# Reshaping a nanobody against a nucleotidyltransferase

Our target is a nucleotidyltransferase from Ignavibacteriota: MAEIPDNVKNIIEKLISKLEINQIRIDKAILFGSYAEGKYDEWSDIDLALVSKDFSGSRFYDNLKVLDAALDIDSGISPMTYLPDDFTPDNLFVRDILRKGIQIR

Our starting nanobody, numbered sequentially along its chain: QVQLQESGGGLVQAGGSLRLSCAASGIILQDSWMAWYRQTPGKQRERIAIIFPGDLAAYVDSVKGRFTISRDDAKNTMYLQMNSLIPEDTAVYYCNLKGYIGGEYQSFWGRGTQVTVSS

Modelled complex:
């Protein structure tokens, strides 16, 4: 069983629901960073990889759109957005997310 | 080693302005996410402003229209311009930087600078 806090899971699910209401279907959501590695404290952000074919492909625009949706939910969400074609193990950071992350969706 | 140093805090009258600076060393800001947080005694730390590469910014409602986050990548410095200050803005302000540094996703914090707004 993953050892992430229930409130963190709830925050992530609320964000996914809000994005899907806005016609961004989330194919994968993977928690990474300190929460996924069990190294979190009260100052830790929620580092979240989001994969969707409905993203524009501009990471800056897509990140801002996700962050704007997240501000009403929790100001500590740090999103990383990807198109499915960009979320492959050929990218070393994506490989680390896939190895160390906790898949929520 | 990445280090963040806040400056520009102090005592200011209500209605006044301050400009906070966060100087970064050991990193190039261009590819990093940066944010300002604040904390009042007895409350949890609140992220009030965030800036992405490309100068896209977001703010919480309590500071929208009064505060402006910016970055000068040539000087490796982030700023927070705070206008129309009110006593409720009294807090310790922290800068935060996140990014891919040395092949690892990392997060760094400054030591904080006190802002006190008197009526």

Every structure and binding effect here is a model prediction, and experiments might show something different.

## 1. Positions 98 and 105

Provided the binder's CDR3 carries K to H at position 98 and Y to I at position 105, its predicted hold on the target loosens. In the starting design, our incumbent, K98 forms salt bridges with target D45 and D47, while Y105 lies against target F32 and F93 and hydrogen-bonds to D47. This candidate cannot be placed reliably on the target. Lost charge pairing may contribute, since histidine is mostly neutral.

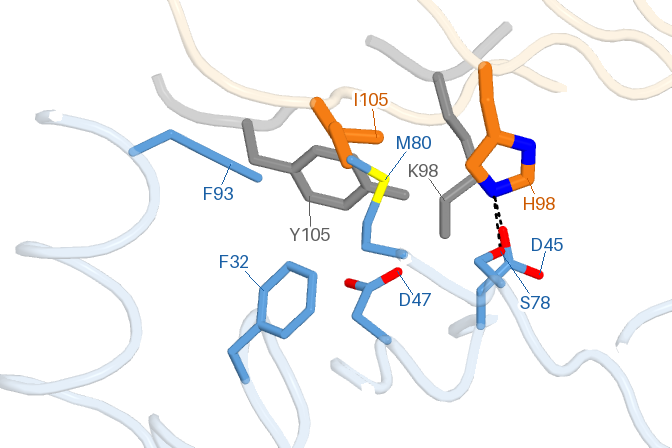
Y105I and K98H near target F32, D45, D47 and F93, with old side chains gray, new ones orange and target residues blue. Dashes in these pictures mark polar contacts in a single prediction; the description keeps to bonds found in a majority of the models.

## 2. Positions 57 and 105

Take A to W at position 57, in CDR2, with Y to T at position 105, and we classify the mutant as likely to reduce affinity. Binder A57 only grazed target L64. Tryptophan adds bulk there, while threonine removes the ring at 105. Again no trustworthy complex emerges, so we cannot separate their effects.

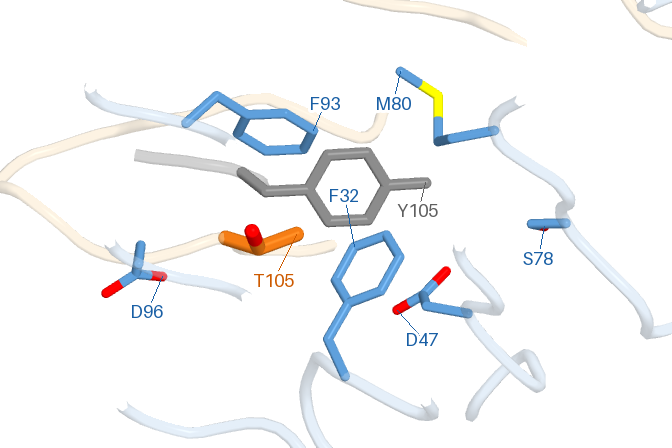
Y105T near target F32, D47 and F93.

## 3. Positions 56 and 100

Following L to A at position 56 and Y to F at position 100, the target is predicted to be bound better than by the incumbent. In CDR2, alanine keeps target F60 but releases L64. In CDR3, the ring that met target F93 now also reaches L92 and D96. Shedding the hydroxyl may suit this largely nonpolar patch, though either mutation could be responsible. We carry both forward.

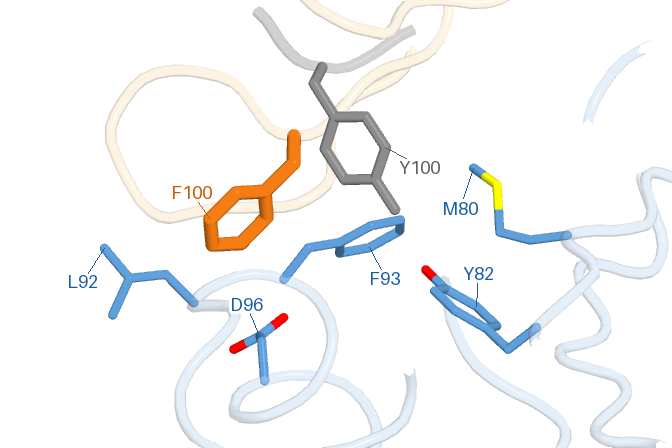
Y100F near target L92, F93 and D96.

## 4. Positions 30 and 52

If the binder undergoes Q to I at position 30 and F to L at position 52, its complex is expected to form far more readily. Neither residue at 30, in CDR1, makes lasting target contact. In CDR2, leucine meets target N63, L67 and P79, just as phenylalanine did.

So what moves? Binder W33 shifts from target S78 and P79 to F93, binder Q44 meets target W43, and the binder's P53 backbone hydrogen-bonds to N63. Perhaps the smaller leucine lets the surfaces settle, but we cannot divide the credit. Both mutations stay.

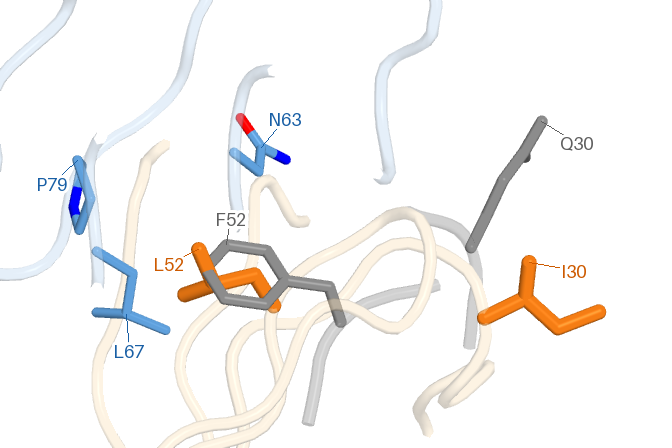
F52L and Q30I, with target N63, L67 and P79.

## 5. Position 55

With D to G at position 55, the binder's predicted hold stays about the same. This CDR2 position only brushes target F60, before and after, so its acid appears dispensable. We keep the incumbent.

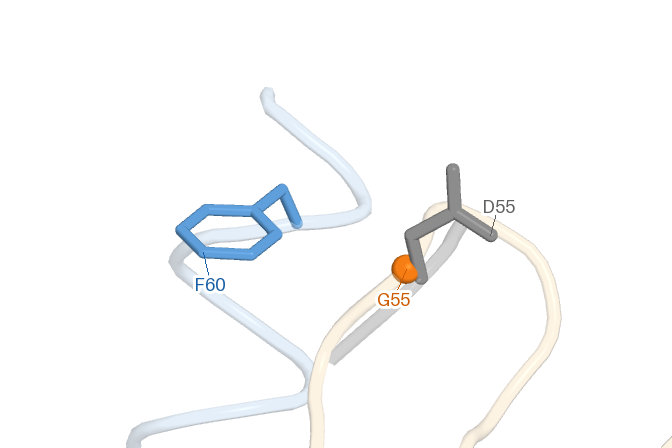
D55G near target F60.

## 6. Positions 57 and 58

Now A to G at position 57 and A to F at position 58, both in CDR2: the predicted classification is strongly affinity-reducing. Glycine gives up light contact with target L64 and L67. Phenylalanine keeps alanine's partners, L67 and L71, and adds L64 and D68. But notice that binder L52 loses L67, and binder W33 loses F93. The ring may displace its neighbors, or glycine may slacken the loop.

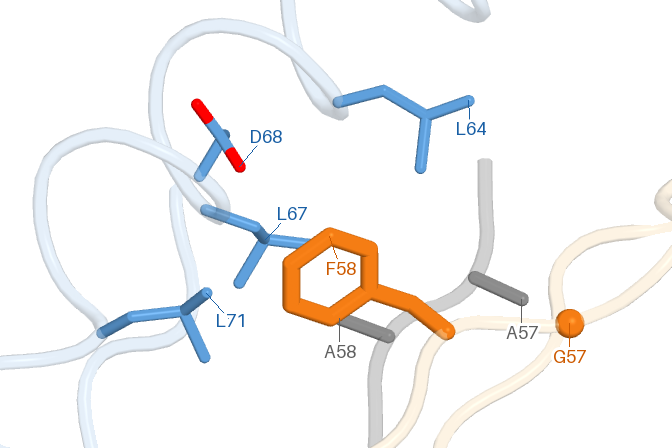
A58F and A57G near target L64, L67, D68 and L71.

## 7. Positions 33 and 100

After W to F at position 33 and F to L at position 100, we expect the target to be bound about as well as by the incumbent. In CDR1, the smaller ring keeps target M80 and trades F93 for S78 and P79. Leucine at 100 still reaches target L92, F93 and D96, suggesting that this patch needs no aromatic ring. The incumbent stands.

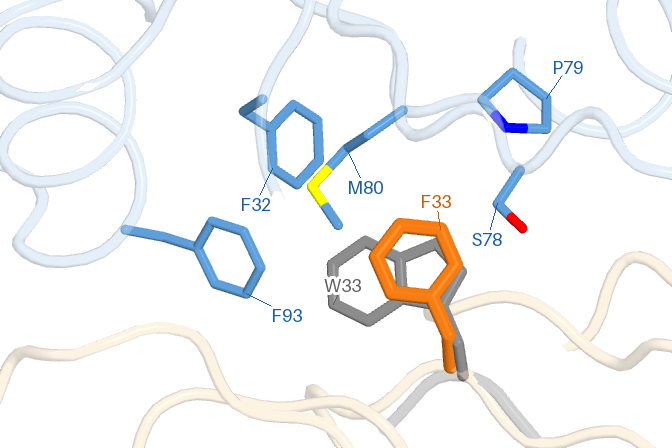
W33F near target S78, P79, M80 and F93.

## 8. Positions 100 and 105

If we make F to I at position 100 and Y to I at position 105, the complex should form about as readily, by prediction. Binder I100 keeps target L92 and F93 but loses D96. Binder I105 keeps F32 and F93, drops G33 and D47, and hydrogen-bonds to D96 through its backbone. Binder D31 also gains target M80 and Y82. We adopt neither mutation, but isoleucine is tolerable at 105 here, which casts suspicion on H98 in our first candidate.

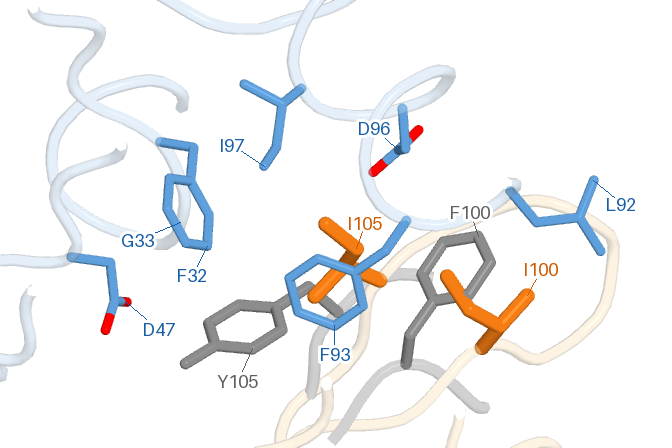
Y105I and F100I near target F32, D47, L92, F93 and D96.

## 9. Positions 54 and 98

Given G to Y at position 54, in CDR2, and K to H at position 98, the modelled hold loosens sharply. Tyrosine rests against target R59 and F60, which glycine only skimmed. Histidine still touches target D45, but lysine's salt bridges to D45 and D47 and its hydrogen bond to S78 vanish. Leaving those acids unpaired is plausibly costly, though tyrosine may share the blame.

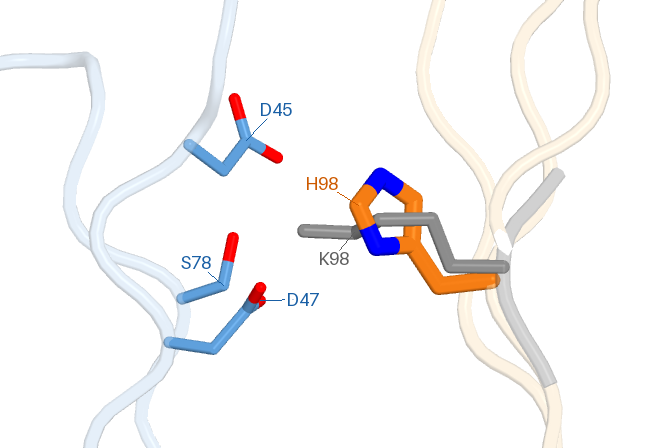
K98H near target D45, D47 and S78.

## 10. Positions 54 and 100

For G to R at position 54 with F to Y at position 100, the computed verdict is much lower affinity. Tyrosine keeps phenylalanine's partners, target L92, F93 and D96. Arginine merely grazes target F60, while binder L52 loses P79 and binder P53 loses M80. That suggests a disturbed CDR2, although the restored hydroxyl could matter too.

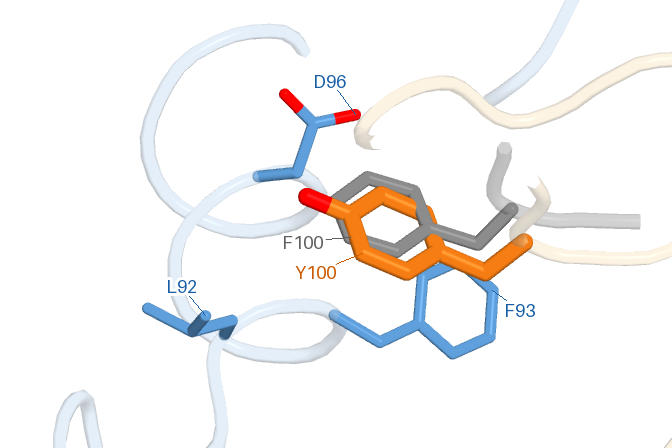
F100Y near target L92, F93 and D96.

## 11. Positions 33 and 53

Following W to S at position 33 and P to Q at position 53, predicted binding roughly matches the incumbent's. Serine abandons target M80 and F93. Glutamine, in CDR2, also loses M80, but keeps the backbone hydrogen bond to N63 and adds a bond to target R59. Either the tryptophan contributes little or glutamine compensates. The incumbent remains.

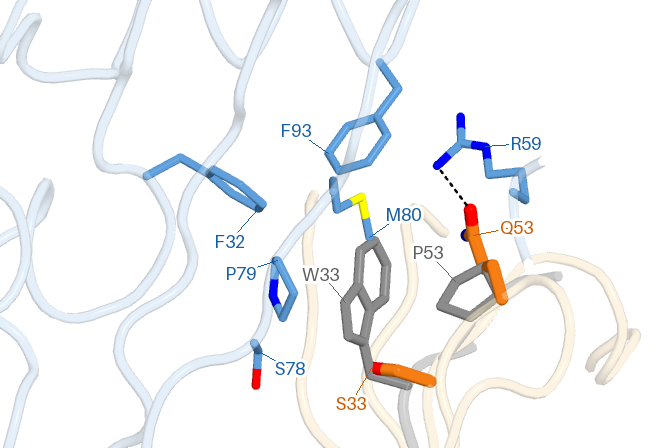
P53Q and W33S near target R59, M80 and F93.

## 12. Positions 54 and 98

If the binder takes G to L at position 54 and K to S at position 98, its complex is predicted to form far less readily. Serine, short and uncharged, loses target D45, D47 and S78. Leucine only skims target R59 and F60, as glycine did, while binder L52 loses P79 and the P53 backbone loses its bond to N63. Both sites may be paying a price.

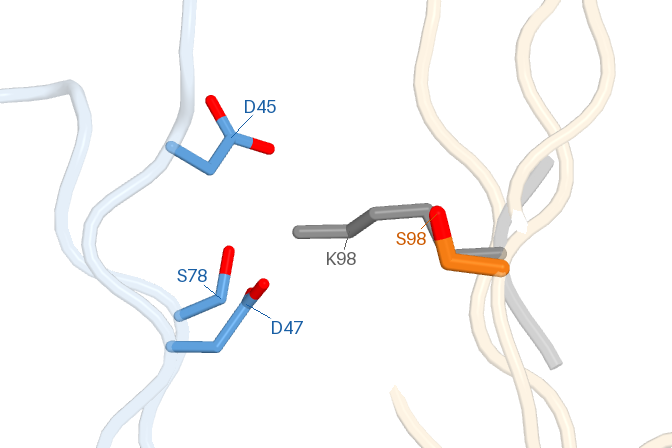
K98S near target D45, D47 and S78.

## 13. Positions 53 and 54

Provided we make P to G at position 53 and G to Y at position 54, the predicted hold weakens greatly. Position 53 loses target N63 and M80, both new residues just brush F60, and binder L52 slips off L67 and P79. Every replacement of G54 so far accompanies a large loss, so the loop may need glycine's backbone freedom, though we never see it changed alone.

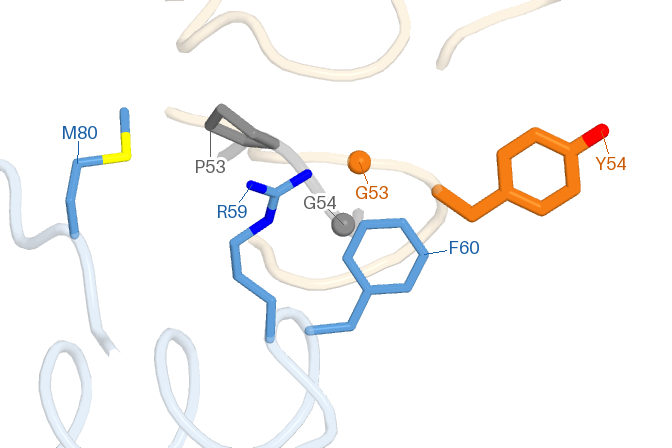
P53G and G54Y near target R59, F60 and M80.

## 14. Positions 33 and 105

We classify W to F at position 33 with Y to M at position 105 as strongly affinity-reducing in the prediction. Binder F33 keeps target M80 and trades F93 for S78. Methionine retains F93 but loses target F32, G33 and D47. Since F33 was tolerated earlier, suspicion falls on methionine, which, unlike isoleucine, leaves F32 uncovered.

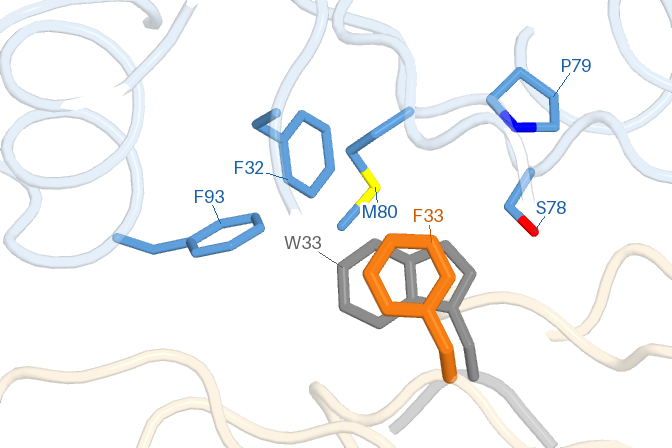
W33F near target S78, M80 and F93.

## 15. Position 103

Following G to E at position 103, in CDR3, the target is expected to be bound far worse than by the incumbent. Glycine sat lightly beside target D96. Glutamate gains a salt bridge with target R95 and touches L92, but binder F100 loses L92. The new side chain may intrude on that nonpolar contact or strain the loop, outweighing its salt bridge.

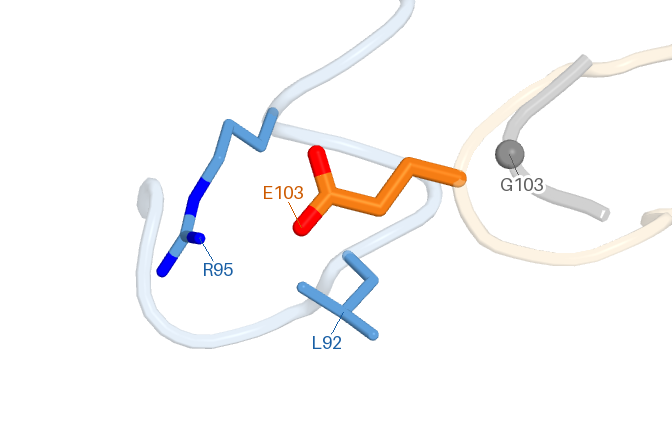
G103E near target L92 and R95.

## 16. Position 33

If the binder undergoes W to V at position 33, its complex is predicted to form more readily. Tryptophan lay against target M80 and F93, whereas valine only grazes S78 and M80. Binder I50 gains S78, binder P53 loses M80, and binder Y105 loses G33 and its hydrogen bond to D47. These contacts do not readily explain the gain, and relief of crowding is only a guess. We keep the valine.

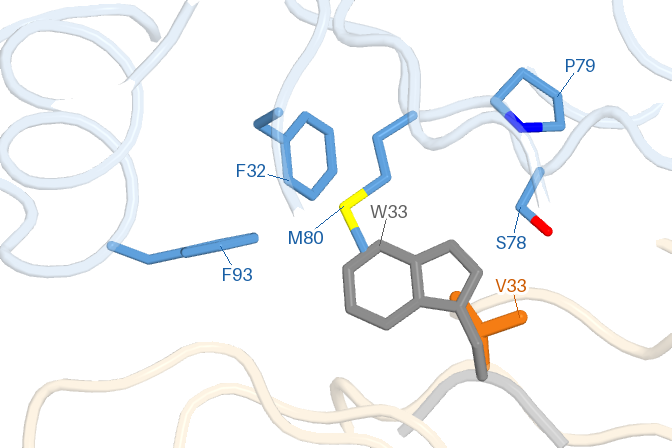
W33V near target S78, M80 and F93.

## What this target wants

Our best design combines Q30I, W33V, F52L, L56A and Y100F, and is predicted to bind far better than the start, with a confidently modelled interface: QVQLQESGGGLVQAGGSLRLSCAASGIILIDSVMAWYRQTPGKQRERIAIILPGDAAAYVDSVKGRFTISRDDAKNTMYLQMNSLIPEDTAVYYCNLKGFIGGEYQSFWGRGTQVTVSS

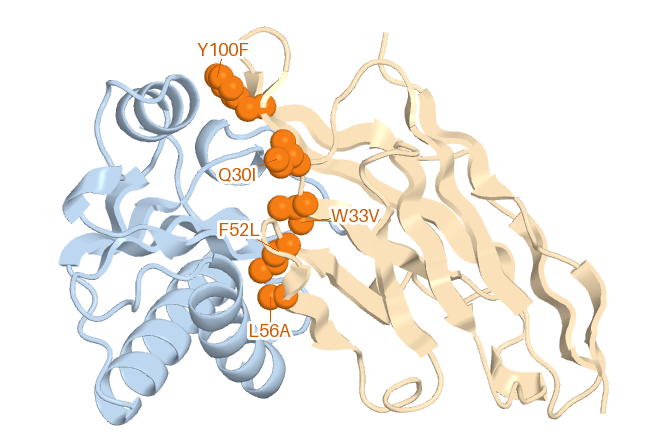
The whole final complex, with the target pale blue, the binder pale orange and side chains that differ from the start as orange spheres.

So what do the predictions favor? First, lysine at binder position 98, pairing with target D45 and D47. Next, hydrophobic side chains at 100, against target L92 and F93, and at 105, against F32 and F93. Phenylalanine and tyrosine serve there, and isoleucines perform comparably together.

Along the target helix bearing N63, L64, L67 and L71, they favor modest nonpolar residues: leucine at binder position 52 and alanine at 56 and 58. At 33, valine beats tryptophan. The binder's framework also takes part, though it is never varied: Y37 and R47 engage target D45, while Q44 and R45 rest against W43.

The predictions argue against glutamate at 103 and, less directly because these mutations come paired, against removing the charge at 98, replacing G54, or placing a ring at 58 or methionine at 105. Extra contact alone is a poor guide, especially when it costs neighboring residues their fit.